Recognition of a YdhG-like protein by a helical minibinder

A tyrosine sits in a loop, directly beside a tryptophan, on the surface of the target, a YdhG-like domain-containing protein from Actinomycetota. Facing it is an 84-residue minibinder. Every binding verdict here comes from a predicted interface, so structures and outcomes are computed, not measured.

Target sequence: MSGWGAAPRAPTSCRRCRAPAEGEDMSMSSKDEKNLAQVLDKIAELADPDRSTMQQVHDVIMAAAPGLKPRIWYGMPAYARSASTPALLTLRKDERLNLAITEKAAFRAAGGADGGLMPAAWYFETVDAATEKRITEIVRSVVD

Starting binder: GEEDFRFLEKQFRELLRYSNSPSPLFFRKQRERVREIAERGIDIDEERKERIKEKLPDLPPEQLDFLESFAEDVAEYRAEQAAQ

A model of the two together, with the target as the first chain:
Amino acid sequence: MSGWGAAPRAPTSCRRCRAPAEGEDMSMSSKDEKNLAQVLDKIAELADPDRSTMQQVHDVIMAAAPGLKPRIWYGMPAYARSASTPALLTLRKDERLNLAITEKAAFRAAGGADGGLMPAAWYFETVDAATEKRITEIVRSVVD
Amino acid sequence: GEEDFRFLEKQFRELLRYSNSPSPLFFRKQRERVREIAERGIDIDEERKERIKEKLPDLPPEQLDFLESFAEDVAEYRAEQAAQ
């Protein structure tokens, strides 16, 4: 009933997956879609309220830096400049929910304000508006 | 060779020991192990991945995904080195 089914102009119902002549654009888009779905599925495995909190943080990351490519990396949601470059940020629950910054990203983030301190991870239980703003700032400082 | 495979298996097992560590420590160990494999020119092809899975039958399903991430990281490291 959705608009998805209304868009097939091709002989098969999956023509929307094969419309472009250049496979690289669709291959990149299809891989990105698969990777995103896996990230969302991983977040969905958490029980509420952690599930909704982690989904909220995922949404803040993607809003702050729409160019990041989510994927599963060592069993956790991760975010990189491209599907083939090292992760900059990860989301995980070990004992608590955390947003972690990889060493490649930490050097970039530390170069601004802290005079040699390098961030590593932020642990949280809930995310209010001030925390969303803080996460946005962190993400933007990593990707600049 | 067999020496390459044993070294690969050893590095991957070492990485797995840190799978529940705080992320900064895990990231450091991950980078060290990736560098060791990449700099030795050891390929992580499908045959070797299958051999590792056979030798590590105790892995939880989510840690089997670690092997794919590890292989991707080695490939990324090599691509960065080749671009220099």

The aromatic pair is target W73 and Y74, contacted mainly by binder helices 2 and 4. Nearby, a binder loop hydrogen-bonds to target R92, and salt bridges reach target E103 and K104. Target residues are always marked as such; all others belong to the binder. The starting binder is the first working design.

Q30Y/R31Y replaces a glutamine lying against target W73 and Y74 and an arginine salt-bridged to target E103, both in helix 2. This mutant is predicted to be a far weaker binder than the working design. No reliable bound arrangement emerges. Two added rings may crowd the site, but neither can be blamed individually.

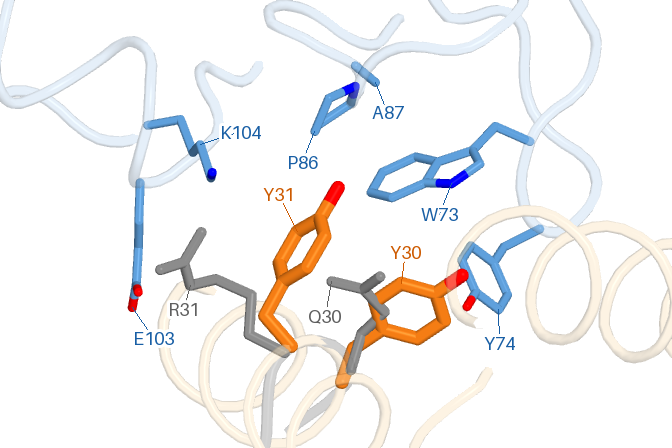
Q30Y/R31Y overlaid on the earlier pose near target W73, Y74 and E103, with old side chains gray, new ones orange and target residues blue. In every panel, a dashed line is a polar contact in that particular model; only those that persist from model to model count as bonds in the text.

E76Y changes a helix 4 glutamate that touches target T85 and hydrogen-bonds to its backbone. Predicted binding is judged better. The tyrosine gives up that bond but lies against target T85 and P86, and proline offers an aromatic ring a good nonpolar surface, which may explain the gain. E76Y joins the working design.

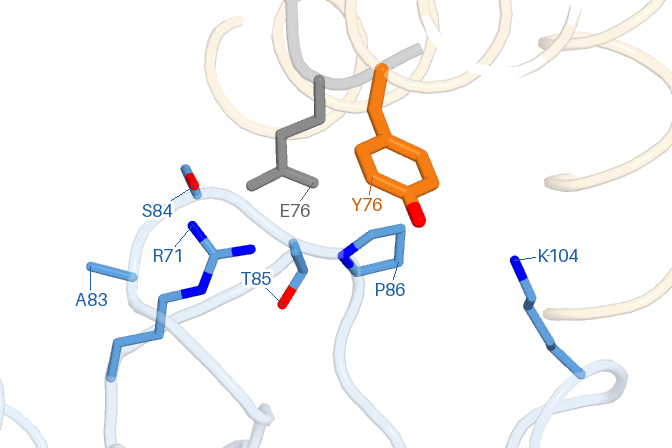
E76Y beside target T85 and P86.

D73Q alters a helix 4 aspartate that nestles against target W73 and Y74, hydrogen-bonding to both. The mutant is expected to grip far less firmly. Only the bond to target Y74 survives, suggesting that a short carboxylate serves both ring donors in a way the longer amide cannot.

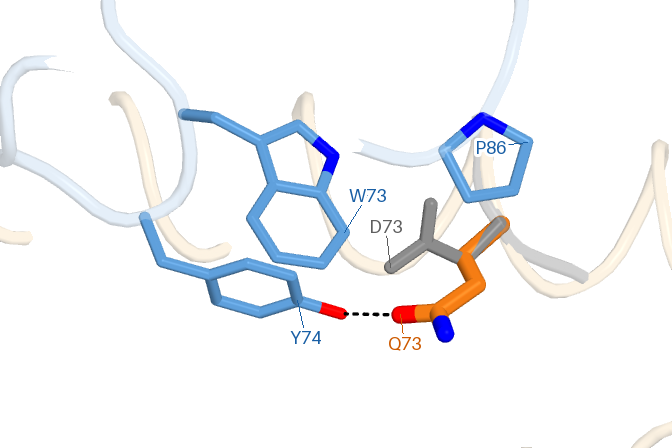
D73Q with target W73 and Y74.

F70A/Y76E trims a helix 4 phenylalanine that grazes target Y74 and removes the tyrosine from target T85 and P86. The pair is predicted to reduce affinity sharply. Both positions keep their contacts. Undoing E76Y probably accounts for some of the loss, and alanine may also leave the binder less well packed.

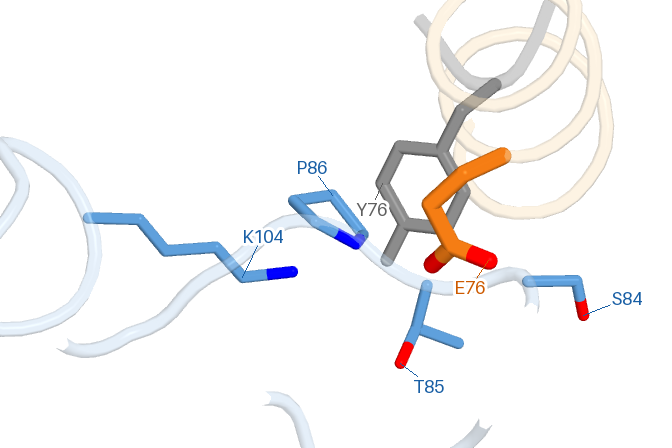
Y76E near target T85 and P86.

Y76D puts aspartate in place of the same ring on target T85 and P86. The mutant is expected to be the weaker binder. Aspartate only brushes target S84, T85 and P86, and seems too short and polar to cover this loop.

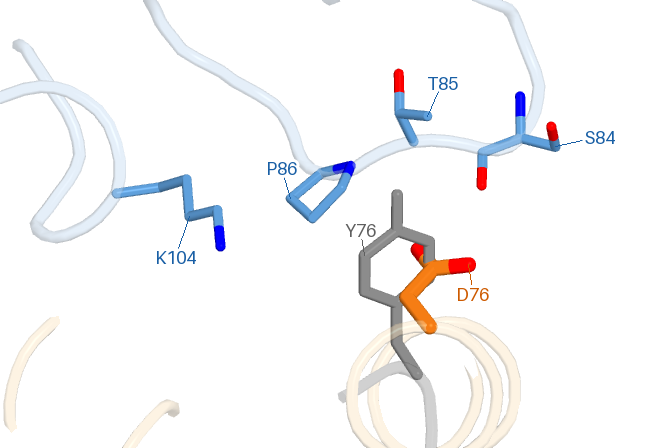
Y76D with target S84, T85 and P86.

L15M changes a helix 1 leucine in marginal contact with target Y74. Modelled binding is much worse. Methionine meets the ring more fully, but the binder shifts, and S23 loses hydrogen bonds to target R92 and N98. The closer local contact may come at the expense of the overall fit.

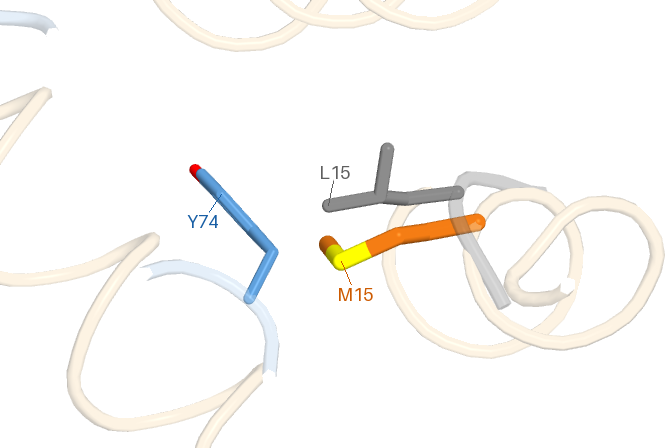
L15M near target Y74, with the old binder overlaid on the new pose.

R31K exchanges the arginine paired with target E103 for another cation. The predicted grip is about as firm, and the working design keeps arginine. Lysine preserves the salt bridge and adds a hydrogen bond to the backbone of target T102, apparently filling much the same role.

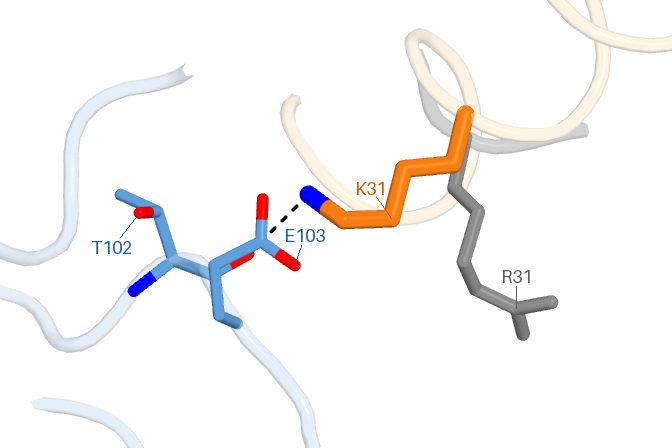
R31K beside target T102 and E103.

Q30R/E72N replaces a glutamine now hydrogen-bonded to target Y74 and a helix 4 glutamate salt-bridged to target R71. The computed effect is enhanced affinity. R30 lies along target W73 and Y74 and pairs with target E103, while N72 merely skims target S84. Arginine plausibly suits this mix of rings and negative charge, though the two contributions are not separated. Both mutations are carried forward.

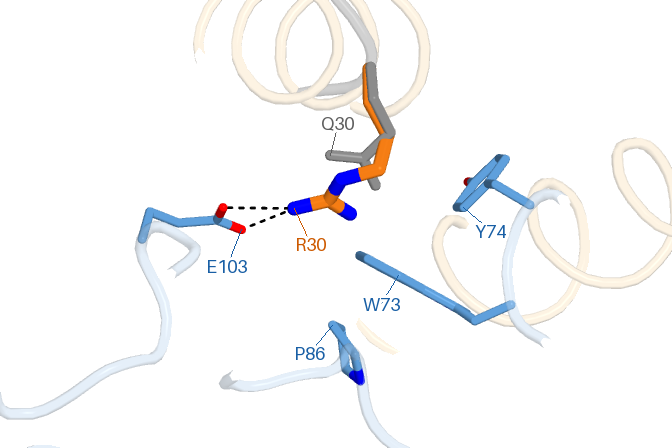
Q30R with target W73, Y74 and E103, the old binder overlaid on the new pose.

R30K substitutes lysine for the arginine spanning target W73, Y74 and E103. This mutant is predicted to be a weaker binder than the working design. Lysine keeps those contacts, but D73 loses its hydrogen bond to target W73. Beyond supplying charge, arginine's flat guanidinium group may help organize this cluster.

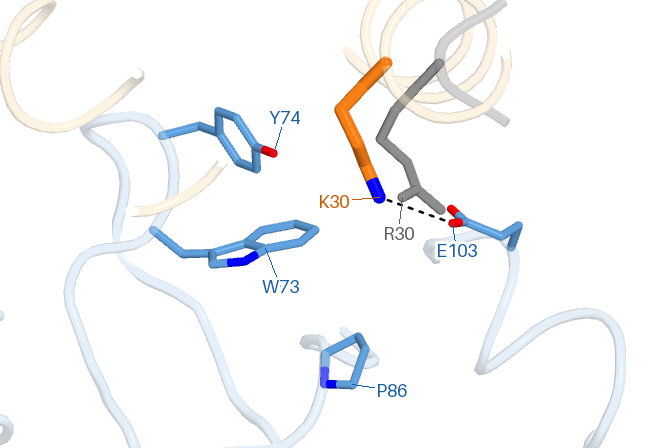
R30K among target W73, Y74 and E103.

D45N neutralizes a loop aspartate that has no lasting contact with the target. Binding is judged worse in the prediction. Asparagine makes no steady contact either, so the interface contacts do not explain the result.

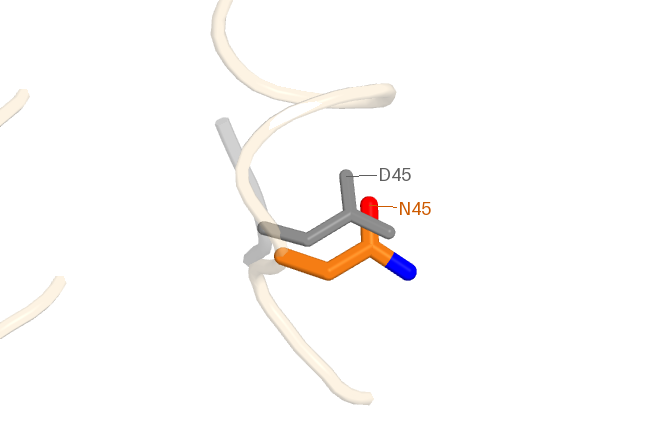
D45N, with no target residue near enough to draw.

S19D/R30Q changes a loop serine with a backbone hydrogen bond to target R92, along with the arginine contacting target W73, Y74 and E103. The modelled grip is far looser. Both 19 and 21 lose their backbone bonds to target R92, and Q30 bonds to target Y74 without replacing the salt bridge. E80 also parts from target K104. The cost may be shared, and an acid placed near an arginine evidently need not pair with it.

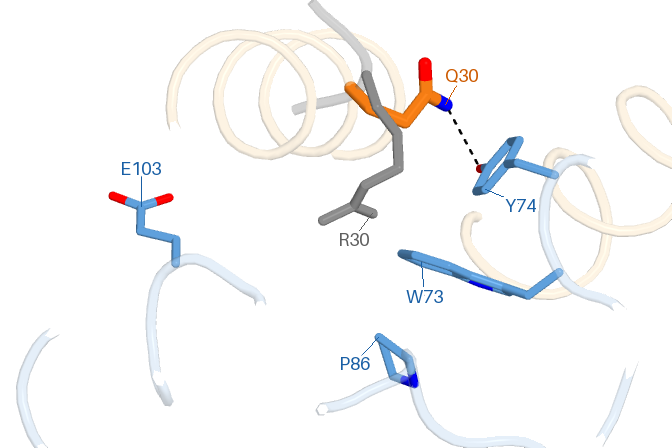
R30Q near target W73, Y74 and E103.

S69N enlarges a helix 4 serine that touches target Y74 and hydrogen-bonds to its backbone. The mutation is predicted to raise affinity. Asparagine retains both interactions and also reaches target W73, which seems to outweigh the loss of D65's bonds to the target backbone. S69N enters the working design.

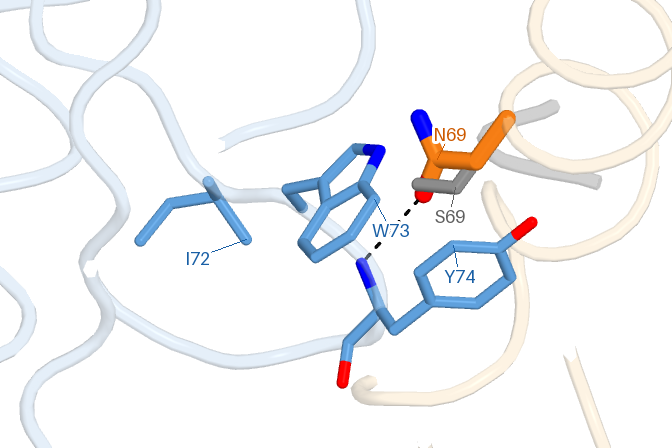
S69N beside target I72, W73 and Y74.

R31Q removes the charge from the arginine salt-bridged to target E103. The mutant is expected to be about as good a binder, and arginine stays. Glutamine still rests against target E103, which suggests that this salt bridge adds little, at least with R30 engaging the same glutamate.

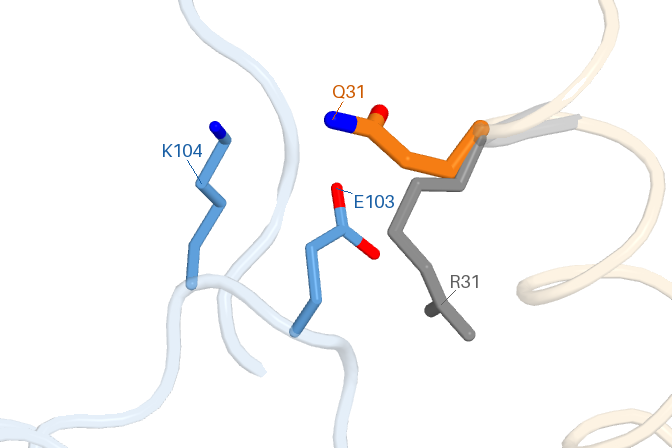
R31Q with target E103 and K104.

S19Y/N72Y replaces the serine bonded to target R92 and the asparagine skimming target S84. Computed binding comes out worse. Y19 keeps the backbone bond and Y72 gains one to the backbone of target S84, but packing is lost between D73 and target W73 and between Y76 and target T85. The added bulk may unsettle helix 4.

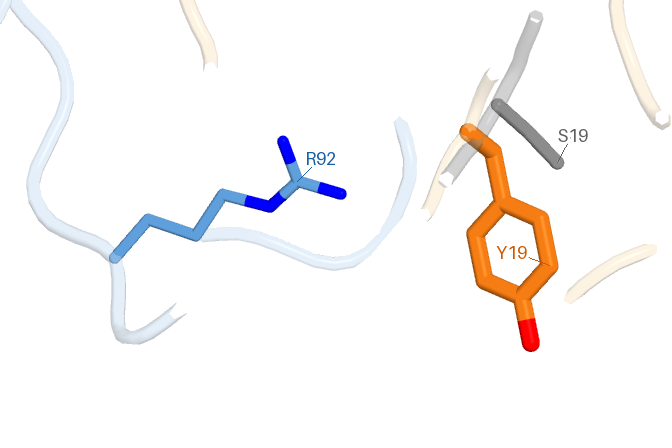
S19Y beside target R92.

F26Q/F66I changes two phenylalanines that press on target Y74, with F26 also meeting target M76. The mutant is expected to hold less firmly. I66 keeps its contact, but Q26 has no stable partner, the binder shifts, and F27 leaves target T90 and I101. Reduced nonpolar cover is a likely cause, though neither mutation is tested alone.

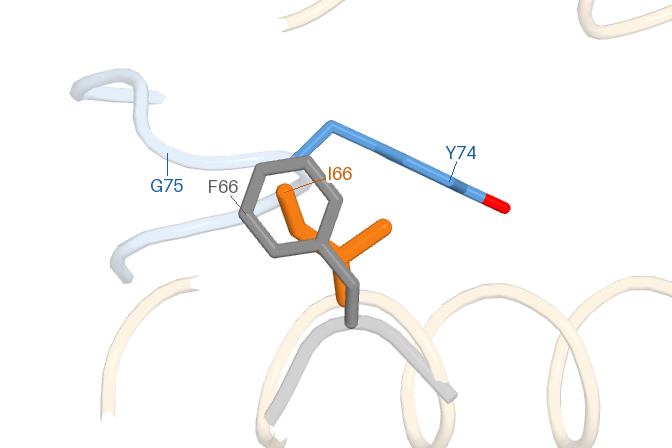
F66I near target Y74 and G75, with the old binder overlaid on the new pose.

R30Y/E80R replaces the arginine on target W73, Y74 and E103 and the helix 4 glutamate paired with target K104. Predicted affinity falls steeply. The binder cannot be placed with confidence, so its contacts are unknown. Forfeiting both salt bridges and setting arginine near a lysine could each contribute.

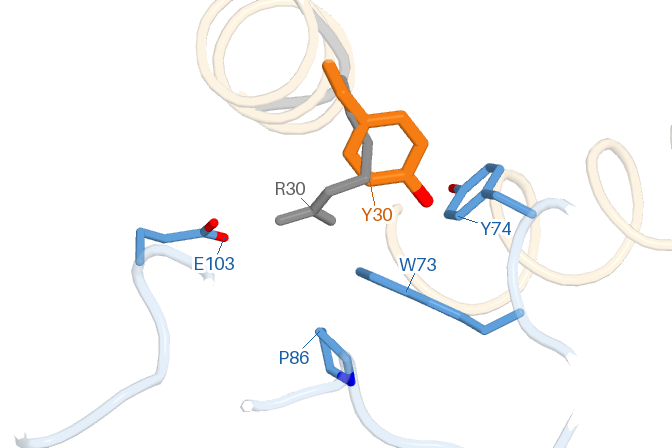
R30Y overlaid on the earlier pose near target W73, Y74 and E103.

N69R changes the asparagine that lies against target W73 and Y74 and bonds to the latter's backbone. Against the working design, the mutant is predicted to be the weaker binder. Arginine still contacts both rings and adds a bond to the backbone of target I72, but it approaches target R71, and repulsion between like charges may outweigh that bond.

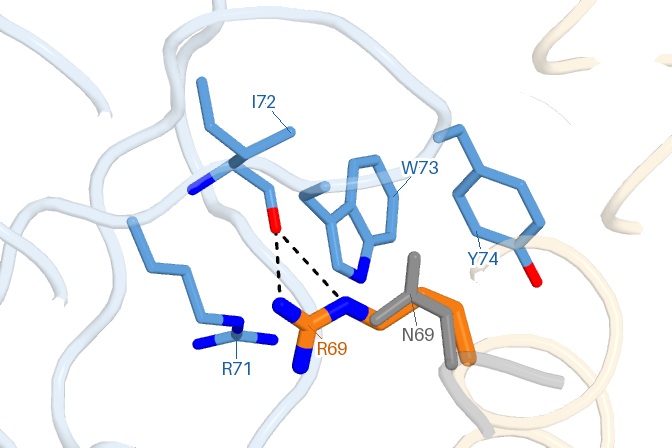
N69R with target R71, I72, W73 and Y74.

The best design overall carries Q30R/S69N/E72N/E76Y. It is predicted to bind far better than the starting binder, and its interface is modelled with confidence.

Final binder: GEEDFRFLEKQFRELLRYSNSPSPLFFRKRRERVREIAERGIDIDEERKERIKEKLPDLPPEQLDFLENFANDVAYYRAEQAAQ

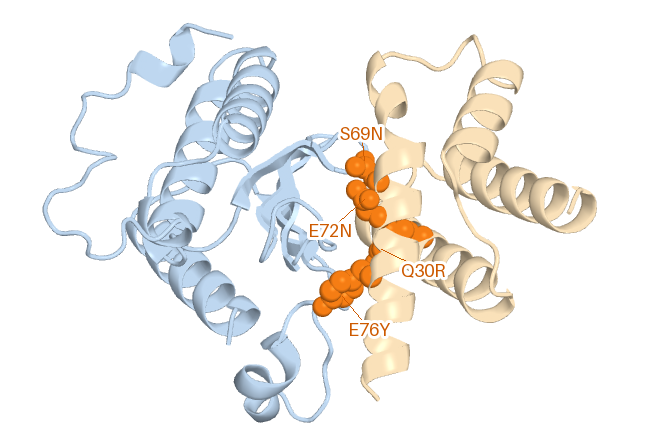
The final complex, with the target pale blue, the binder pale orange and side chains that differ from the start as orange spheres.

The predictions favor a binder that surrounds target W73 and Y74 with well-fitted polar groups: aspartate at 73 to hydrogen-bond to both, asparagine at 69 to touch both while bonding to the backbone, and arginine at 30 to link them with target E103. Phenylalanines at 26, 27 and 66 supply nonpolar contact, although their individual worth is untested. At the edges, tyrosine at 76 is preferred to either acid over target T85 and P86, and the best design retains the bonds from S19, S21 and S23 to target R92 and from E80 to target K104. Position 31 accepts arginine, lysine or glutamine.

The predictions argue against glutamine at 73, lysine at 30, arginine at 69 and, from paired mutations only, tyrosine at 30. They also favor keeping L15 and D45, despite how little either touches the target, and they warn against gaining a new contact at the price of established ones.